Mutating a nanobody against a DUF3906 family protein

The starting design is a 117-residue nanobody (VHH) that lies across a helix and a neighbouring strand of its target, a DUF3906 family protein from Alicyclobacillaceae. All structures here are computed, and every effect on binding is inferred from those models rather than measured.

Target: MFLYRLEASGQGFPPLSVIVLAESDEQAFLHAQAQIERDFLGSIAIQEFVLVQKKPVVAGQAYTVEKRLDQEEG

Starting nanobody: QVQLQESGGGLVQPGGSLRLSCAASGSTSGINFMGWYRQAPGKQRELVAAIILGVTTGYADSVKGRFTISRDNAKNTVYLQMNSLKPEDTAVYYCTALVGFDLEKYWGQGTQVTVSS

Folding the sequences together gives this model.
Amino acid sequence: MFLYRLEASGQGFPPLSVIVLAESDEQAFLHAQAQIERDFLGSIAIQEFVLVQKKPVVAGQAYTVEKRLDQEEG
Amino acid sequence: QVQLQESGGGLVQPGGSLRLSCAASGSTSGINFMGWYRQAPGKQRELVAAIILGVTTGYADSVKGRFTISRDNAKNTVYLQMNSLKPEDTAVYYCTALVGFDLEKYWGQGTQVTVSS
Repeated sequence: MFLYRLEASGQGFPPLSVIVLAESDEQAFLHAQAQIERDFLGSIAIQEFVLVQKKPVVAGQAYTVEKRLDQEEG
Repeated sequence: QVQLQESGGGLVQPGGSLRLSCAASGSTSGINFMGWYRQAPGKQRELVAAIILGVTTGYADSVKGRFTISRDNAKNTVYLQMNSLKPEDTAVYYCTALVGFDLEKYWGQGTQVTVSS
């Protein structure tokens, strides 16, 4: 069991960091894609999908994720 | 039930390119994930690139922008185009596929990639 951080960008959703608990890299990608599809209605297309970090699940493991503040882009 | 056959490995200079191929045969209709791992001496096997659900491409951060995975859907073959190769890319590269509802994992035999002057 690992704590994964993936990054995704494409059409139909904003650029995302996706945090996933999974038993393998393959399942992490599958779970992350499914989560994006659940969170964003309509057609989505993932154009970049990157496994950035992977850590064993133990107490004290964490990821820093930069807060997104740019919500007023015209 | 699924057999994976890799080709394209070899010796190349830093900055060079190689193209790996992996052909899947057998019961291939349920492949959900197909891609590449690598293992360097003394290191754990790590993801390189994959095609997820036949259309989405995913990469490890260390190869993003240098490696490109693609698929020939008619032939159940994936390709890994490796550009701007570095000595750190030296490893045995393994093809893998996940098949069916139970996500049964299959591995190829591995192909050596060596990046050295």

Numbering runs sequentially along each chain, not by an antibody scheme. On the target helix, D25 and E26 meet binder Y37, E26 forms a salt bridge with binder K105, and F29 and L30 sit against hydrophobic binder side chains. Along the target strand, F49 and L51 pair with the binder's backbone around Y59 and D61. Each mutant is built on the best design so far, called the parent.

1. F33M changes a CDR1 phenylalanine that rests against target E26 and F29. Once it is introduced, the predicted interaction weakens sharply. The model no longer settles on a reliable placement, so there are no new contacts to read. Methionine is hydrophobic but flexible, and probably cannot replace a flat, rigid ring against the helix.

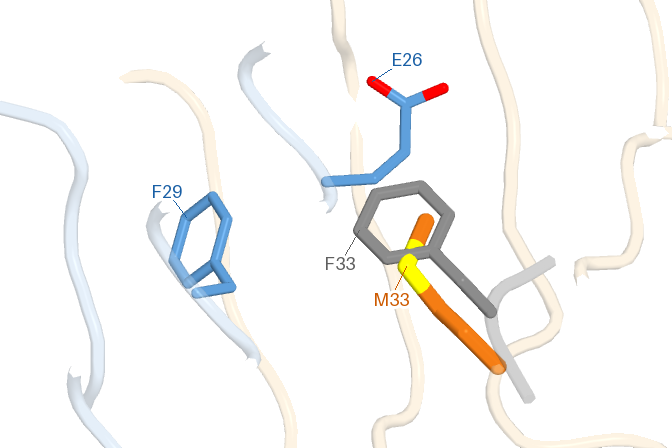
F33M beside target E26 and F29, with the old side chain in gray, the new one in orange and target residues in blue. Only one of the repeated predictions is pictured each time, with dashes for its possible hydrogen bonds; the text goes by what most predictions agree on, which may be fewer bonds.

2. I52R replaces a CDR2 isoleucine lying on target F29 and L30. Against the parent, it likely loses on binding by a wide margin. The docking becomes uncertain, plausibly because a long, charged side chain is costly to bury on this greasy patch.

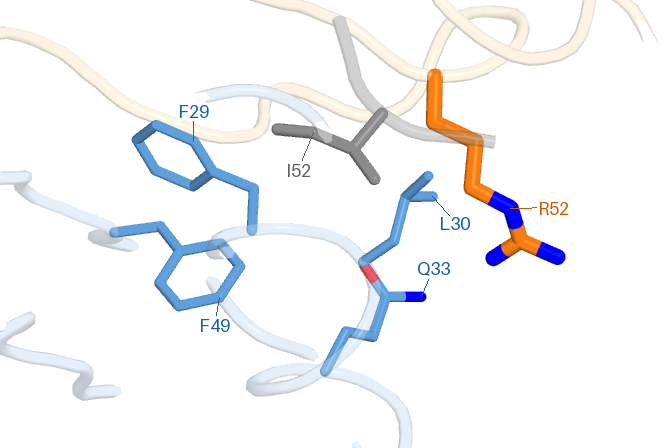
I52R laid onto the parent's pose, with target F29, L30, Q33 and F49.

3. L53I alters the next CDR2 residue, which touches target L30. Swapping it in is expected to leave a weaker binder. I53 makes no consistent contact with the target, and binder F33 loses its packing on target F29. Since leucine and isoleucine are isomers, shape is the likely cause: branching close to the backbone may unsettle the loop and its neighbours.

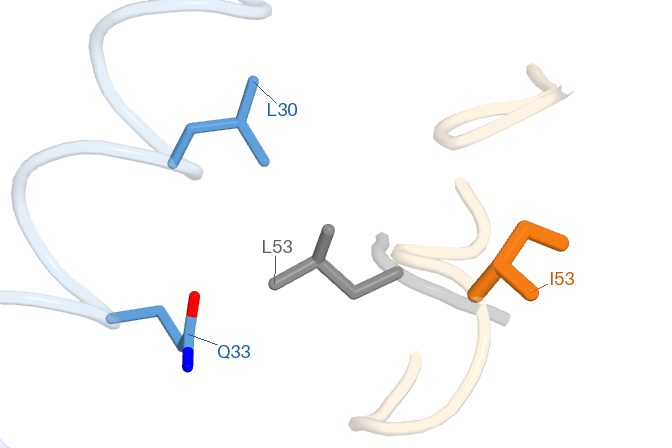
L53I with target L30 and Q33.

4. I52R+L98P combines the arginine substitution over target F29 and L30 with a change to a CDR3 leucine that contacts target E26. Relative to the parent, the pair makes a far poorer predicted binder. No dependable complex emerges. I52R does this much alone, so we learn little about the proline.

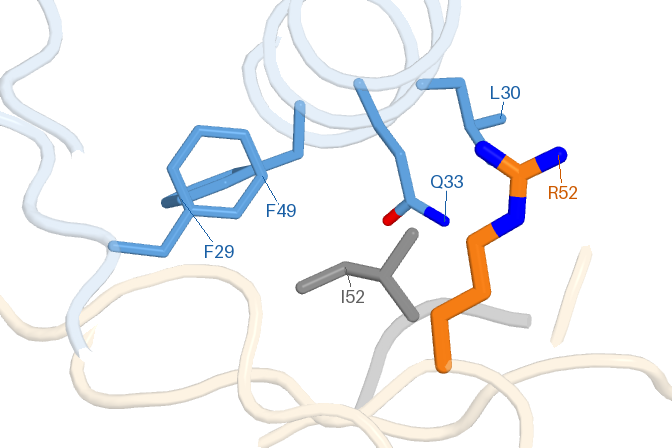
I52R from the double mutant, overlaid on the parent's pose near target F29, L30, Q33 and F49.

5. Y59M+K105Y changes a CDR2 tyrosine whose backbone hydrogen-bonds to target F49 and L51, and the CDR3 lysine paired with target E26. With both introduced, the modelled interaction weakens greatly. The binder's position is left unresolved. Tyrosine cannot keep the salt bridge, and methionine may support the strand pairing less well than a ring, but either mutation could be responsible.

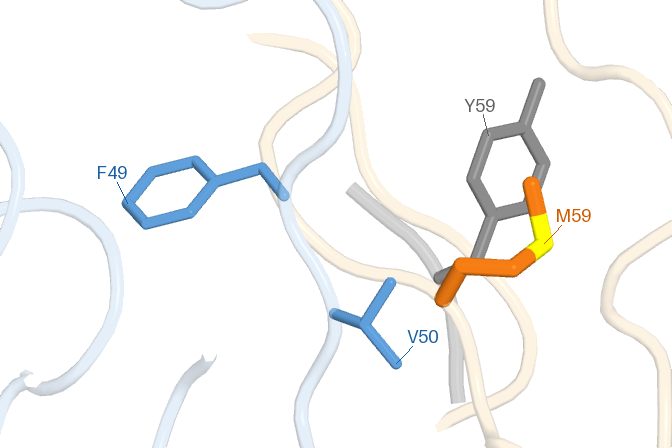
Y59M superimposed on the parent's pose, beside target F49 and V50.

6. T56V+Y59F removes a hydroxyl from each of two CDR2 residues. T56 hydrogen-bonds to target Q33 and leans on I46 and F49, while Y59 pairs with the target strand. Against the parent, this mutant likely ties on binding. V56 gives up the hydrogen bond but keeps the packing, and F59 retains the backbone pairing and touches target E48. Neither hydroxyl looks essential, although offsetting effects are possible.

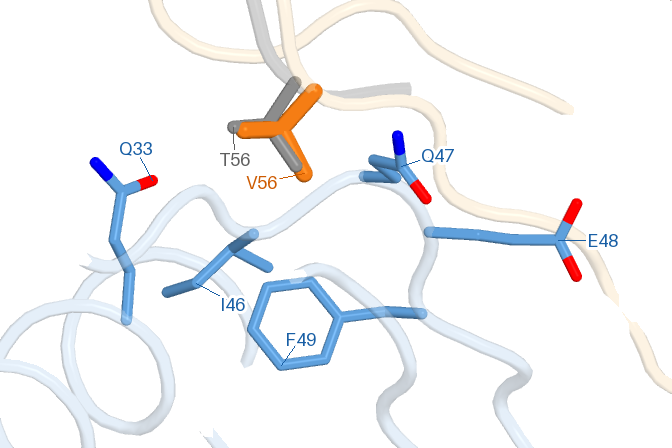
T56V among target Q33, I46, Q47, E48 and F49.

7. G58A adds a methyl group to a CDR2 glycine that only grazes target F29 and F49. Swapping it in should give a stronger binder, according to the model. A58 now packs against target F29, although binder Y37 loses its packing on target D25 and E26. The methyl probably fills a small gap, and alanine may also steady the backbone. This becomes the parent.

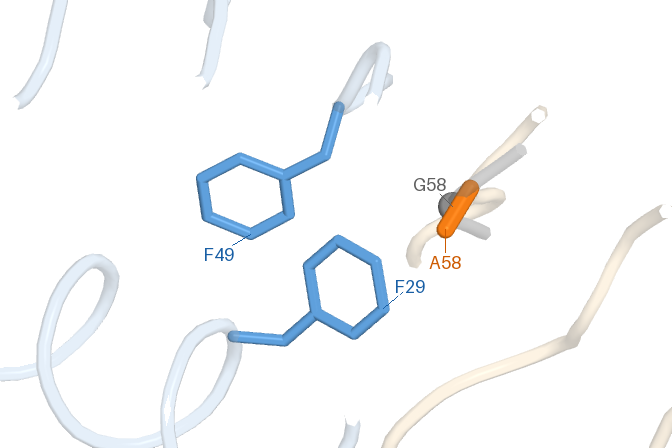
G58A next to target F29 and F49.

8. F33H+K105H puts histidines in place of the ring on target E26 and F29 and the lysine that bridges to E26. Relative to the parent, the result is a much poorer predicted binder. The model cannot place it with any certainty. Histidine is smaller and more polar than phenylalanine, and shorter than lysine and mostly uncharged, so both sites may suffer.

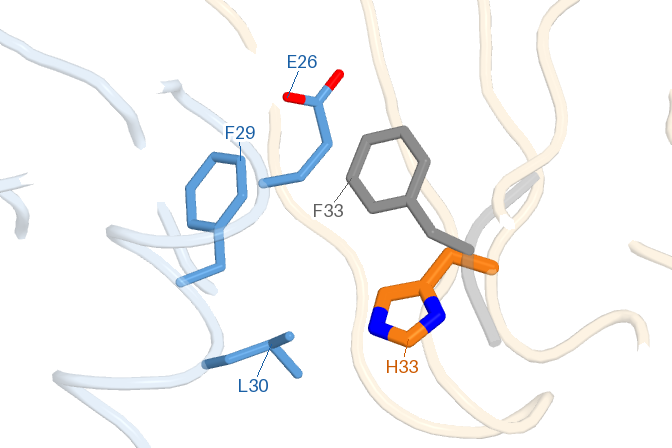
F33H laid onto the parent's pose, with target E26, F29 and L30.

9. F33I+Y59H changes the same CDR1 ring, along with the tyrosine that pairs with the target strand and, in this parent, also touches target E48. Once these are introduced, the computed interaction is far weaker. No trustworthy arrangement is found. Losing the phenylalanine could be enough, given F33M, so histidine at 59 cannot be judged separately.

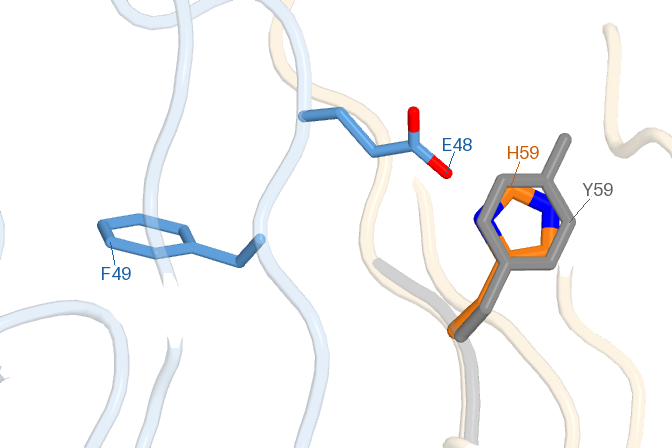
Y59H beside target E48 and F49.

10. F33L puts leucine alone at the position facing target E26 and F29. Against the parent, it likely loses heavily on binding. Again the docking is unreliable. With methionine and leucine each falling short as single mutations, hydrophobicity seems insufficient here, and the size and flat face of phenylalanine probably matter.

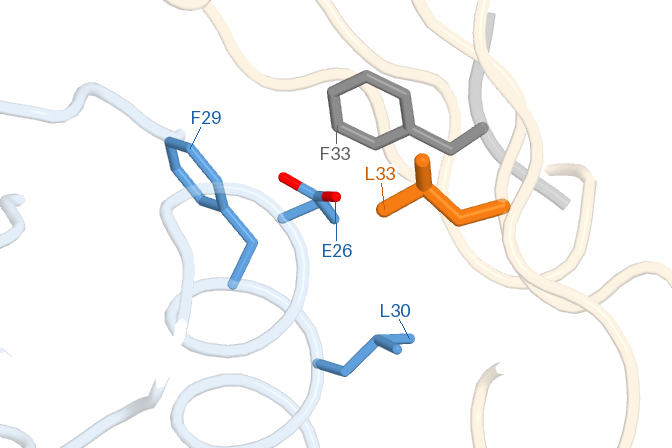
F33L with target E26, F29 and L30.

11. F33L+A58S repeats that change and adds a hydroxyl to the alanine resting on target F29. Swapping in both is predicted to leave a much weaker binder. The complex stays poorly defined. Serine evidently does not rescue F33L, but its own effect is hidden.

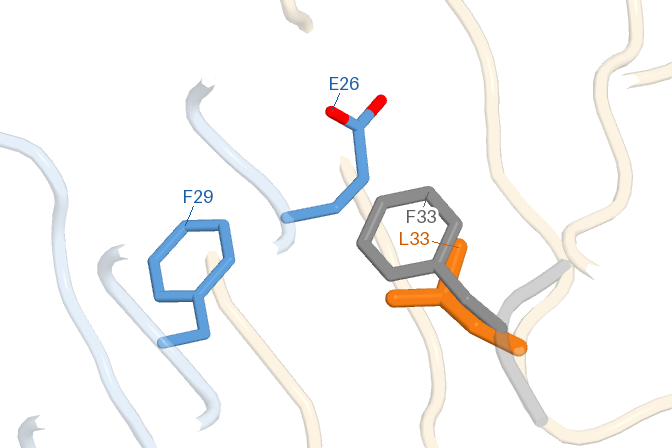
F33L from the double mutant, overlaid on the parent's pose near target E26 and F29.

12. L53N+T56I changes two CDR2 residues. In this parent, L53 only brushes target L30 and Q33, while T56 hydrogen-bonds to the backbone of target I46 and packs against I46 and F49. Relative to the parent, the pair makes a better predicted binder. N53 remains at the margin, whereas I56 trades the hydrogen bond for packing that extends to target Q33. A larger hydrophobic side chain may fill the space between helix and strand better, but neither mutation is tested alone. Both carry forward.

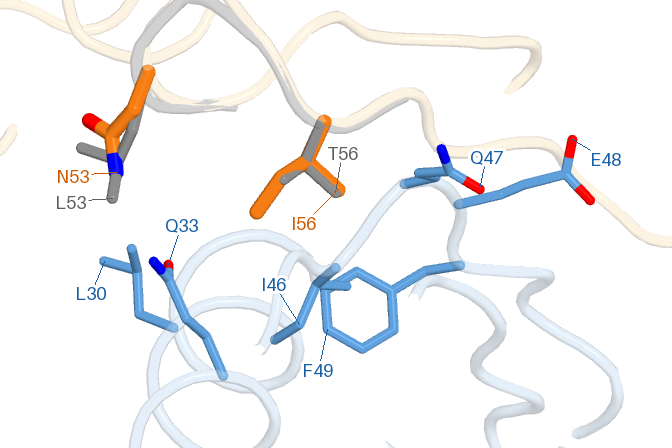
T56I and L53N with target L30, Q33, I46, Q47, E48 and F49.

13. T57P+L98V changes a CDR2 threonine that hydrogen-bonds to the backbone of target Q47 and F49, and shortens the leucine on target E26. Once they are introduced, the predicted interaction strengthens. P57 keeps the backbone bond to F49 and now rests against Q47 without hydrogen bonding to it, while V98 still touches E26. Elsewhere, binder L103 shifts from target L30 to Q27, binder Y37 loses its hydrogen bond to target E26, and binder I52 loses a contact with target F49. These contacts do not readily explain the gain. Proline may stiffen the loop in a suitable shape, though the credit cannot be divided. This is the new parent.

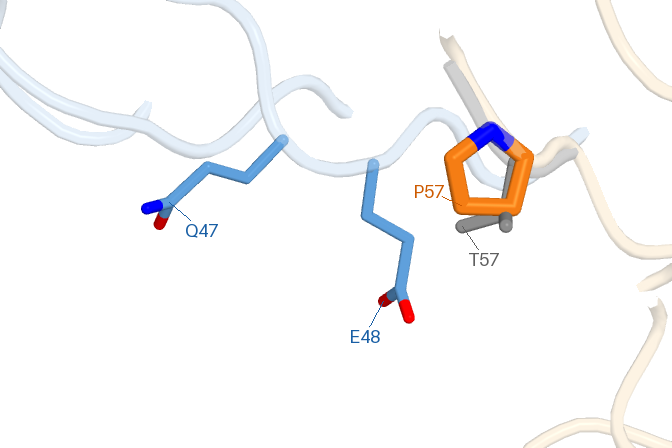
T57P beside target Q47 and E48.

14. F33K+A58Y replaces the ring on target E26 and F29, plus the alanine now tucked against target F29 and F49. Against the parent, this mutant likely loses badly on binding. No convincing placement remains. Although lysine could in principle pair with E26, it gives up the aromatic surface, and tyrosine is probably too big for the space at 58.

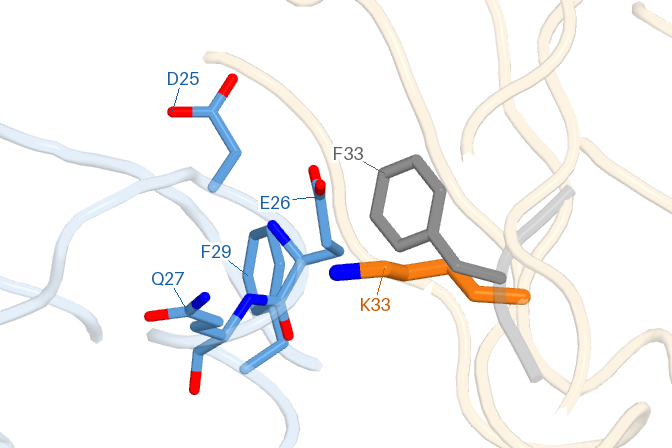
F33K superimposed on the parent's pose, with target D25, E26, Q27 and F29.

15. I56L+A58N reshapes the isoleucine contacting target Q33, I46, E48 and F49, and enlarges the alanine on target F29 and F49. Swapping these in is expected to leave a far weaker binder. The model is unsure where it sits. Asparagine may crowd the aromatic rings with a polar group, and leucine lacks the beta branching shared by threonine, valine and isoleucine. Either could account for the result.

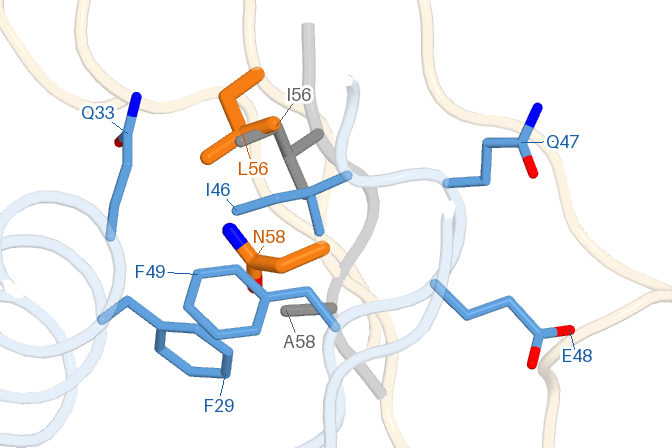
I56L and A58N among target F29, Q33, I46, Q47, E48 and F49.

16. I56E puts an acid in place of that same isoleucine between the target's helix and strand. Relative to the parent, it makes a far poorer predicted binder. E56 still packs against target Q33, I46 and F49 and even hydrogen-bonds to Q33, but it lies close to target E37. Charge repulsion and the cost of partly burying a carboxylate probably outweigh the new bond.

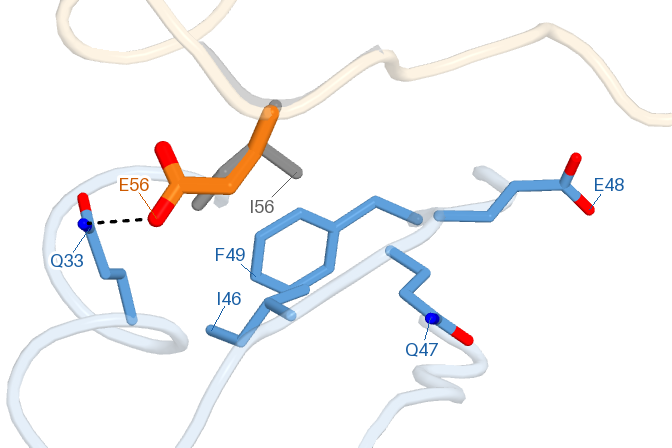
I56E with target Q33, I46, Q47, E48 and F49.

The best design is mutant 13, which carries L53N+T56I+T57P+G58A+L98V. It is predicted to bind far better than the start, with a confidently modelled interface in which binder N53 hydrogen-bonds to target Q33 and binder K64 forms a salt bridge with target E48.

Final nanobody: QVQLQESGGGLVQPGGSLRLSCAASGSTSGINFMGWYRQAPGKQRELVAAIINGVIPAYADSVKGRFTISRDNAKNTVYLQMNSLKPEDTAVYYCTAVVGFDLEKYWGQGTQVTVSS

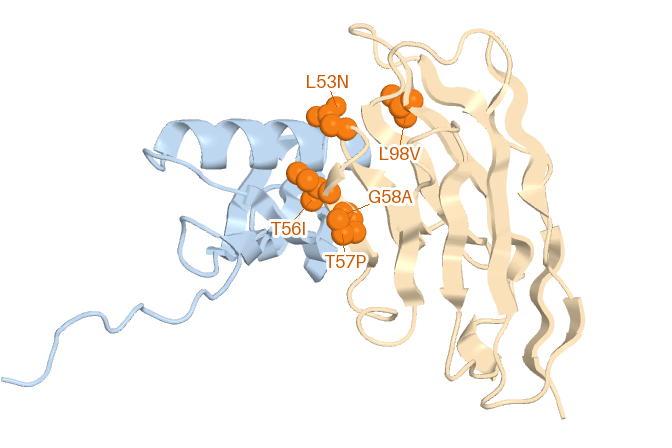
The final complex, with the target in pale blue, the binder in pale orange and side chains that differ from the start as orange spheres.

For this target, the predictions favor hydrophobic cover over F29 on the helix, combined with backbone pairing to F49 and L51 on the strand. On the binder, that means phenylalanine at 33, isoleucine at 52 and a small alanine at 58. Position 56 does best with a beta-branched, uncharged residue, and 59 appears to accept tyrosine or phenylalanine. N53, P57 and V98 belong to the favored design, though each is supported only as half of a pair. Around the target's acidic D25 and E26, binder Y37 and K105 look worth keeping, but neither is tested alone.

The predictions argue against replacing F33, even with another hydrophobic residue, and against arginine at 52, isoleucine at 53 or an acid at 56 near target E37. Anything larger than alanine at 58 is also suspect, although that evidence comes only from double mutants.